# Single replacements in a minibinder against a SnoaL-like protein

The target is a SnoaL-like domain-containing protein from Actinomycetes.

Target sequence: MTVLNDRTELIELMSHYADIADLKDFDERPGRVFTEQLALDFESVAGIPPATVPLGDYVGILRASFAPWQATYHAITGHAIEVDGDRAAIHAHVRAEHWLADGRRWLVVGFYDNEAVRTPKGWRLSRVKLTASHQENAQLAAVATGSAPEDSTTTAQPASEV

Starting binder sequence: MTEAQRRAIRHFSRLIRESGIPGVHLELSEETNRYQIRRSRDGRVLASMMASWFAPPFESADPIIRASVERYEAAARESEEER

Folding the sequences together gives this model.
Amino acid sequence: MTVLNDRTELIELMSHYADIADLKDFDERPGRVFTEQLALDFESVAGIPPATVPLGDYVGILRASFAPWQATYHAITGHAIEVDGDRAAIHAHVRAEHWLADGRRWLVVGFYDNEAVRTPKGWRLSRVKLTASHQENAQLAAVATGSAPEDSTTTAQPASEV
Amino acid sequence: MTEAQRRAIRHFSRLIRESGIPGVHLELSEETNRYQIRRSRDGRVLASMMASWFAPPFESADPIIRASVERYEAAARESEEER
Repeated sequence: MTVLNDRTELIELMSHYADIADLKDFDERPGRVFTEQLALDFESVAGIPPATVPLGDYVGILRASFAPWQATYHAITGHAIEVDGDRAAIHAHVRAEHWLADGRRWLVVGFYDNEAVRTPKGWRLSRVKLTASHQENAQLAAVATGSAPEDSTTTAQPASEV
Repeated sequence: MTEAQRRAIRHFSRLIRESGIPGVHLELSEETNRYQIRRSRDGRVLASMMASWFAPPFESADPIIRASVERYEAAARESEEER
């Protein structure tokens, strides 16, 4: 019963993780999903070397990263979970789609290899690692985050490579 | 380049200088919207990082910049010794 409850909670934790981006819920949800310090490894997509950061810093990154996208959707499936006392490892498949207002789409497919810890308030993600196995239109990430907006209804043009 | 981008470059370039590791510098690739740590001798890109990770307040990315510089210290030192 306890292991089954832990697995259920950890699967839902990954759903809540996806909802931060997909519902743009950057004010309240991150505190229910992450530890106050967390290890980040998004090098596969972002080029950022692994680092441990305070949650408040990561929330700032999330707001900036997702602000230009009109819509996102993270389908997280295929969870393989190992619970060891108050620690857990979560492996899952992800298909993450990001649309600009004009309909252009950046696709990332790959795997999460996350870690979680049990806290007095429940399970929290303490490490997030994303490994992209494939991307479509990755250059749009540069367009979405770097161009000065000229009009709130107009999305900046993509980078030179496609 | 925007004023925010100029402030980011100034801030993170200072952190790189304070690391004491010679032979690297920071540039913004406006075409790709990525901050790049480059080997100063030949411009080789050592790290290419999505700019959204460096939004204000810039101090939030200090650990990331320090980790990047440390990770590529050997490559930077190589350029100084090969002169």

All structures and effects on binding described here come from computation, and none has been measured.

## The target's C-terminal loop and the helix bearing Asp57

The first round tests Asn33Tyr, in the binder's second strand, and the predicted effect on binding is neutral. The asparagine rests against target Ala142 and forms a hydrogen bond with Thr145. Tyrosine gives these up and lies along target Ser147, Ala148 and Pro149, while binder Gln5 gains a hydrogen bond to the backbone of target Ser147. The exchange appears roughly even, and the starting design is kept.

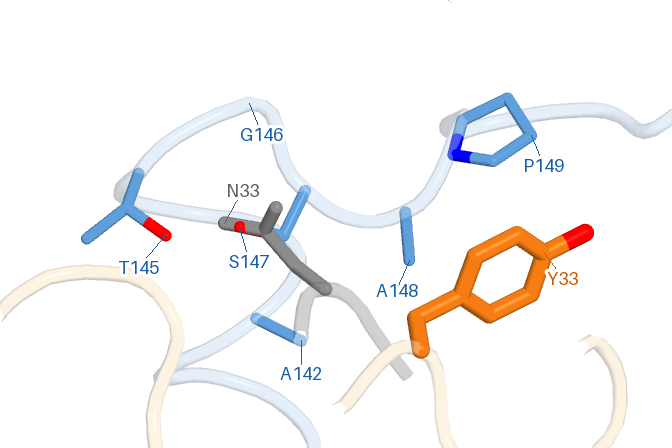
Asn33Tyr near target Ala142, Thr145 and Ser147 to Pro149, with the old side chain in gray, the new one in orange and the target's residues in blue. Dashes in these pictures mark polar contacts in a single prediction; only those that persist from model to model count as bonds in the text.

The next round tries Asn33Trp, which the model estimates to strengthen binding. Like tyrosine, tryptophan leaves target Ala142 and Thr145 for Ser147, Ala148 and Pro149, but it also forms a hydrogen bond with target Ser152. Binder Met50 meanwhile loses its contact with target Val45. Since tyrosine reaches the same loop without benefit, the advantage may lie in the broader indole ring or its additional polar contact. Trp33 is carried forward.

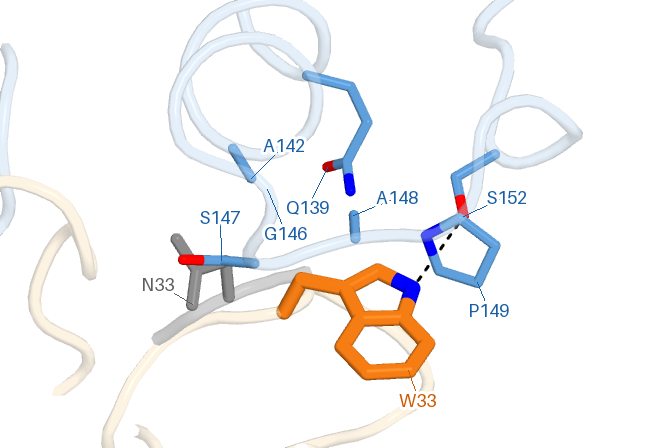
Asn33Trp beside target Ala142, Ser147 to Pro149 and Ser152.

Modelled in complex with the target, the Ser60His variant appears to be a much stronger binder. In the best design so far, this serine in the binder's second helix simply rests against target Asp57. Histidine keeps that contact, forms a hydrogen bond with the aspartate and extends over target Gly60. Elsewhere, binder Ala47 meets target Pro49 and binder Pro63 meets target Pro54. Glycine leaves room on a helix surface, so the ring plausibly fills a hollow while pairing with the neighbouring acid. His60 is retained.

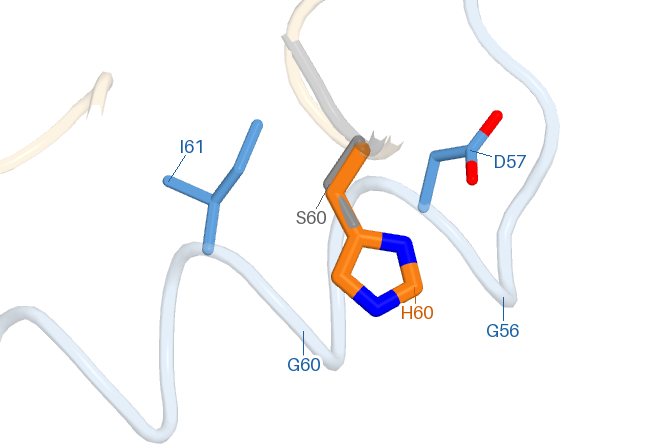
Ser60His with target Gly56, Asp57, Gly60 and Ile61.

## Around target Ala46 and Ile48

With Met50Arg, in the loop after the binder's third strand, predicted binding deteriorates. The methionine lies against target Ala46, Trp106 and Ala141, and its backbone is hydrogen-bonded to that of Ala46. Arginine preserves both interactions with Ala46 and adds hydrogen bonds to target Gln135 and the backbone of Val45, but loses Trp106 and Ala141. The new bonds may not repay the cost of placing a long, charged side chain in largely nonpolar surroundings. Met50 stays.

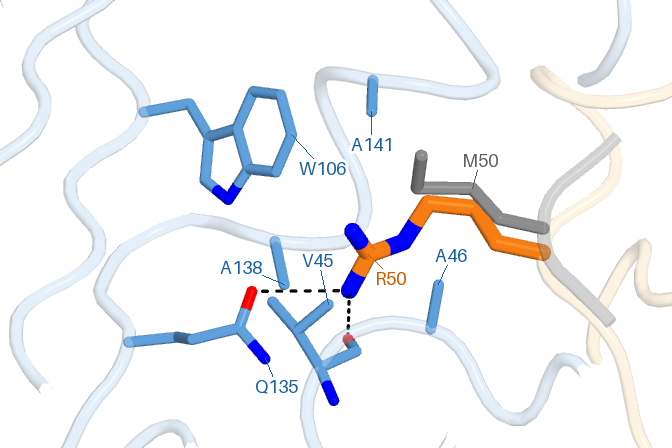
Met50Arg among target Val45, Ala46, Trp106, Gln135 and Ala141.

The binder bearing Ser48Arg is expected to hold the target far less well than the best design so far. Serine and arginine alike only graze target Ala46 and Gly47 from the third strand, and binder Arg34 even gains contacts with target Ala46 and the backbone of Val45. The contacts therefore do not explain the loss. The replacement is discarded.

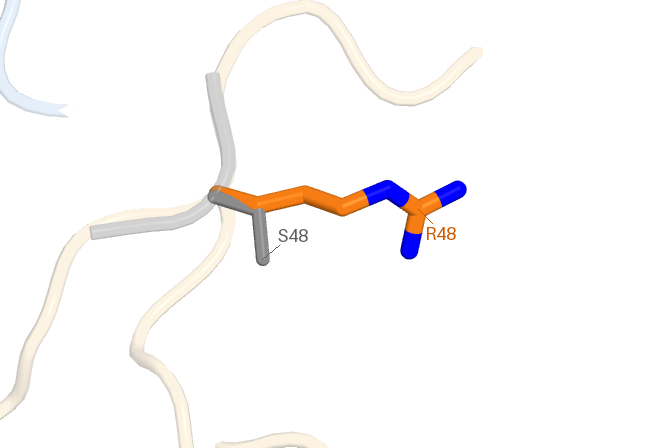
Ser48Arg, with no target residue near enough to be drawn.

Phe54Tyr gives a large loss in predicted affinity. The phenylalanine, in the same binder loop as Met50, leans on target Ile48. The tyrosine variant cannot be placed reliably on the target, so its contacts are unknown. The residues differ only by a hydroxyl group, which suggests that this position lacks either the room or a hydrogen-bonding partner for it. Phe54 is kept.

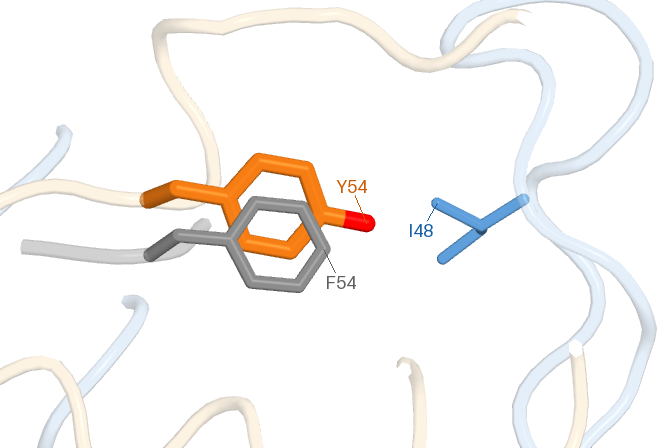
Phe54Tyr next to target Ile48.

## The binder's helices and central loop

The predicted effect of Gln5Asn, in the binder's first helix, is an improvement over the best design so far. Both amides form a hydrogen bond with the backbone of target Ser147. With asparagine, however, binder Thr2 also bonds to the backbone of target Gly146 and touches Ala148, and binder Trp53 gains contact with target Tyr58. The shorter side chain may draw the binder's N terminus closer to the target loop while preserving the original bond. Asn5 joins Trp33 and His60.

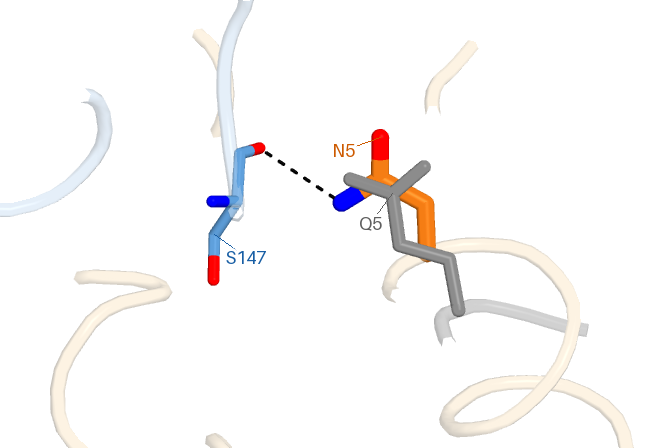
Gln5Asn beside target Ser147.

The model estimates that Pro63Asn, in the second helix, diminishes binding. The proline ring sits against target Val53, Pro54 and Asp57, whereas asparagine offers only a hydrogen bond to Asp57. Binder His60 loses its own bond to that aspartate, and binder Trp53 and Ala67 part from target Tyr58 and Ala51, respectively. Asparagine thus seems to compete with the histidine while giving up a compact nonpolar fit. Pro63 remains.

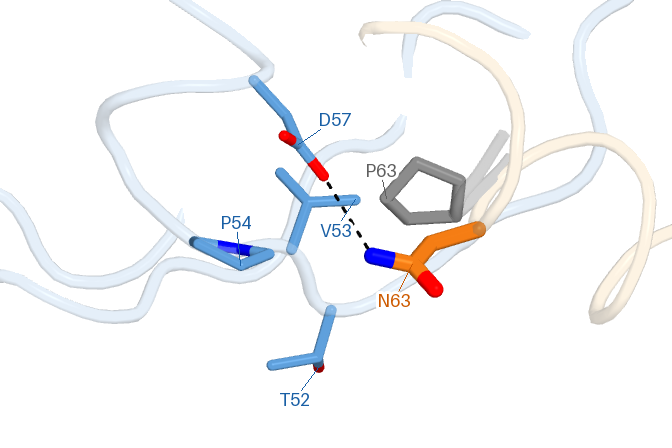
Pro63Asn facing target Val53, Pro54 and Asp57.

In the modelled complex, the Met50Val variant seems to bind about as well as the best design so far. Valine keeps the backbone hydrogen bond and the packing with target Ala46 but does not reach Trp106. Hydrogen bonds from binder Arg34 to the backbone of target Ala46, and from the backbone of binder Ser52 to target Ser65, also lapse. Because valine and arginine both lose Trp106, the earlier penalty more likely reflects arginine's charge or length than that missing contact. The design keeps methionine.

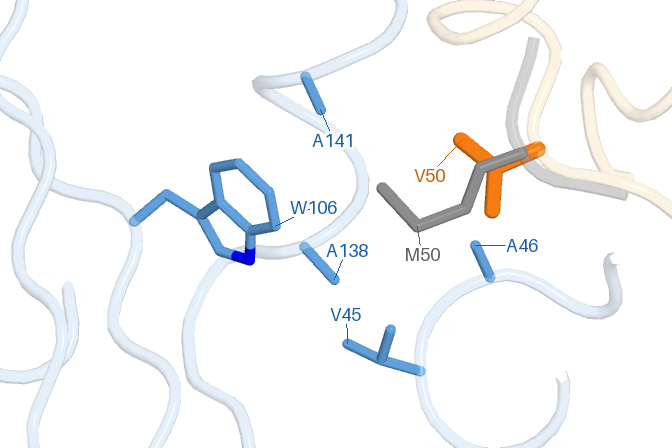
Met50Val with target Val45, Ala46 and Trp106.

## Along the target segment from Ala46 to Ala51

With Arg71Asn, predicted binding holds steady. In the best design so far, this arginine, further along the binder's second helix, lies against target Pro50. The shorter asparagine only brushes target Pro49 and Pro50, so neither the arginine's reach nor its charge seems to contribute much. The replacement is not adopted.

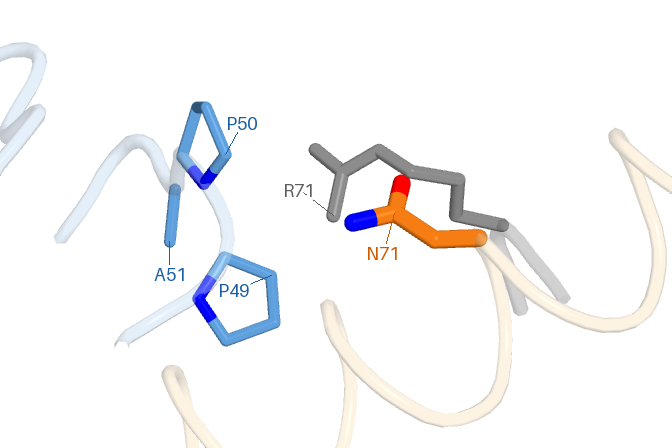
Arg71Asn near target Pro49, Pro50 and Ala51.

The binder carrying Ile64Leu is expected to bind about as tightly as the best design so far. From the second helix, isoleucine contacts target Ile48, and leucine maintains this while also reaching target Ile61. The additional contact brings no evident benefit, suggesting that either aliphatic shape covers this hydrophobic patch adequately. Ile64 is retained.

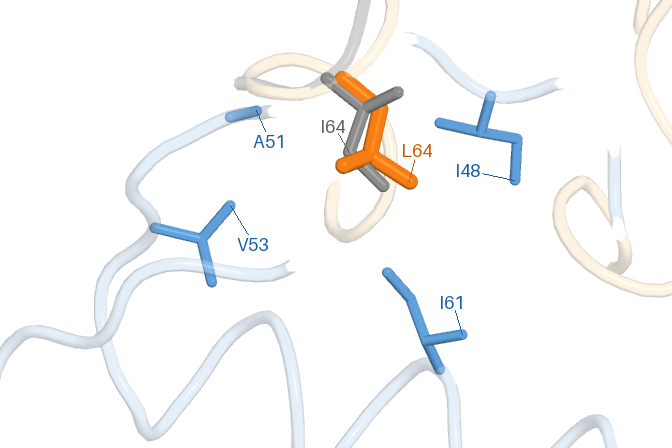
Ile64Leu among target Ile48, Ala51, Val53 and Ile61.

Arg71Lys leaves predicted affinity essentially unchanged. Lysine preserves the positive charge but, like asparagine, trades the packing on target Pro50 for a glancing contact with Pro49 and Pro50. With charged and neutral replacements faring alike, the position appears permissive. Arg71 stays.

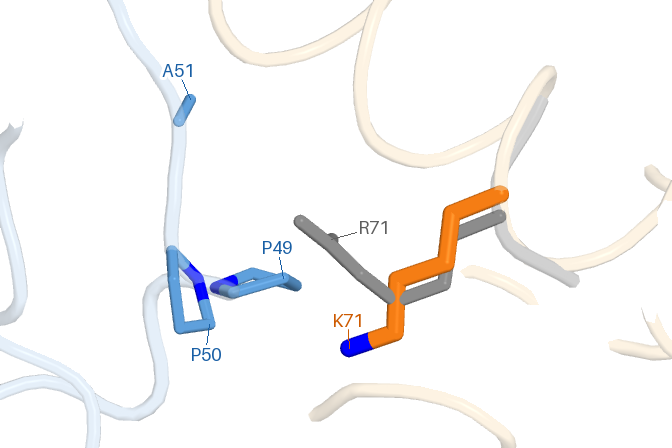
Arg71Lys near target Pro49, Pro50 and Ala51.

Judged against the best design so far, the computed effect of Arg34His is neutral. The arginine reaches from the binder's second strand to form a hydrogen bond with the backbone of target Ala46, while histidine makes no lasting contact with the target. The bond between the backbone of binder Ser52 and target Ser65 also disappears. Both bonds seem dispensable, as they did with Met50Val, and the design is left unchanged.

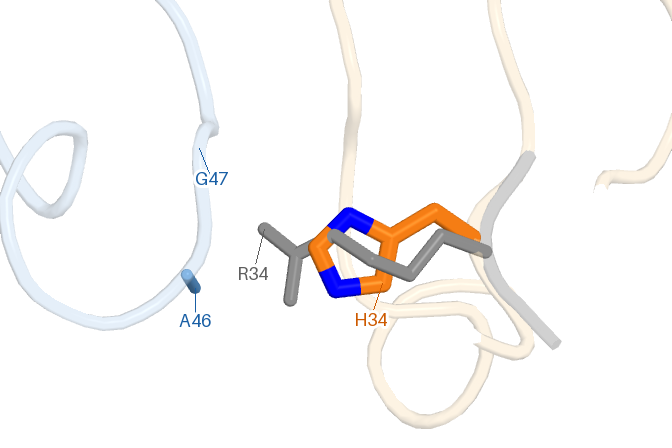
Arg34His close to target Ala46 and Gly47.

The model estimates that Ile64Glu sharply reduces binding. Isoleucine's packing against target Ile48 has no counterpart to examine, because the variant yields no trustworthy bound arrangement. Given that leucine is tolerated, the likely difficulty is the carboxylate, which would have to shed water to sit against a hydrophobic surface. The replacement is rejected.

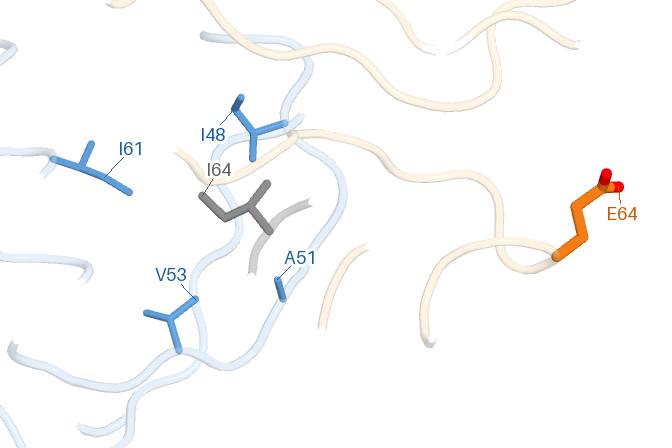
Ile64Glu, with the variant laid onto the earlier design's pose, among target Ile48, Ala51, Val53 and Ile61.

Modelled with the target, the Arg34Ser variant is seemingly little different as a binder. Serine loses the hydrogen bond to the backbone of target Ala46 and finds no stable partner on the target. Binder Thr2 gains contact with target Pro149, while binder Ser68 loses contact with target Pro49. The agreement with histidine supports the view that this side chain matters little. Arg34 is kept.

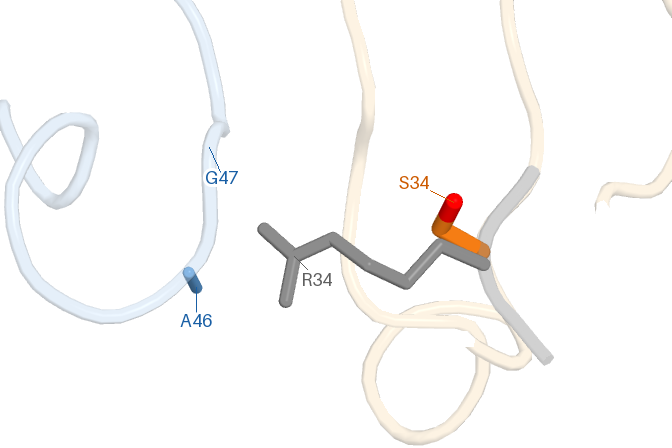
Arg34Ser close to target Ala46 and Gly47.

## The binder's central loop and its neighbours on the target

With Phe54Leu, computed binding stays level with the best design so far. Leucine makes only faint contact with target Ile48, on which phenylalanine rests, and binder Ala67 separates from target Ala51. Neither an aromatic ring nor close packing therefore seems essential here. Set beside the tyrosine result, this suggests that the position chiefly needs to avoid added polarity or length. Phe54 remains.

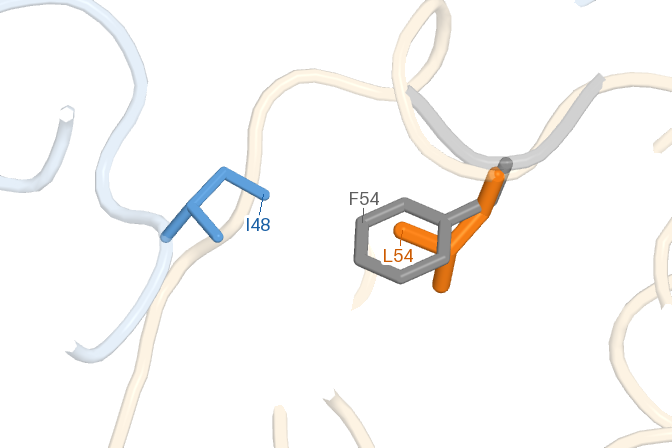
Phe54Leu next to target Ile48.

The binder bearing Ala51Glu is predicted to bind less well than the best design so far. This loop alanine scarcely reaches target Ala142 and Ser147, whereas glutamate contacts and forms hydrogen bonds with target Thr145 and Ser147. Binder Trp33 also gains contacts with target Ala142 and Ser147. However, binder Thr2 loses its hold on target Gly146 and Ala148, and binder Asn5 exchanges its bond to the Ser147 backbone for one to the side chain. Glutamate may thus disturb the arrangement that accompanied the gain from Gln5Asn. The alanine is retained.

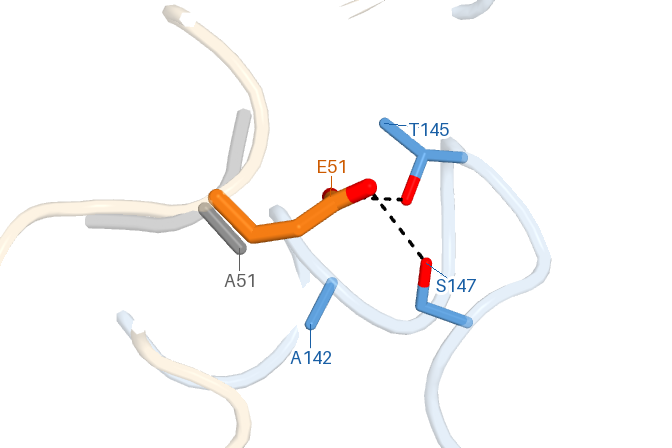
Ala51Glu with target Ala142, Thr145 and Ser147.

## What the target asks of a binder

The best design overall is Gln5Asn/Asn33Trp/Ser60His. It is predicted to bind far better than the starting design, and its interface is modelled with confidence.

Final binder sequence: MTEANRRAIRHFSRLIRESGIPGVHLELSEETWRYQIRRSRDGRVLASMMASWFAPPFEHADPIIRASVERYEAAARESEEER

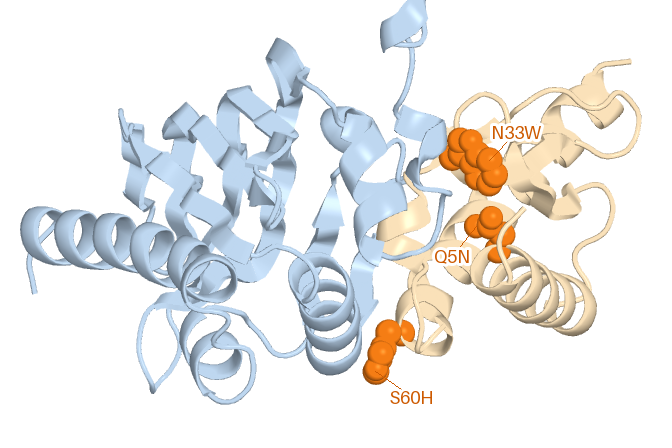
The whole final complex, with the target in pale blue, the binder in pale orange and the side chains that differ from the start as orange spheres.

The predictions favor a hydrophobic centre built around target Ile48, which is contacted by binder Met49, Trp53, Phe54 and Ile64. Trp53 also spans target Phe42, Ala46, Tyr58 and Ile61, although neither it nor Met49 is tested by replacement. Binder position 54 accepts phenylalanine or leucine, and position 64 isoleucine or leucine. Position 50, whose backbone pairs with target Ala46, accepts methionine or valine.

On one side of this centre, the predictions favor histidine at binder position 60, bonded to target Asp57 and covering Gly60, with proline at 63 against target Val53 and Pro54. On the other, they favor tryptophan at 33 against target Ala148, Pro149 and Ser152, and a short amide at 5, which together with binder Thr2 engages the backbone of the target's C-terminal loop. Binder positions 34 and 71 tolerate every substitute tried.

The predictions most strongly disfavor tyrosine at binder position 54, glutamate at 64 and, for reasons the contacts do not reveal, arginine at 48. They also disfavor arginine at 50, glutamate at 51 and asparagine at 63, each of which forms new hydrogen bonds at the expense of existing interactions. Added polar contacts are expected to help most where they leave the nonpolar packing and neighbouring bonds intact.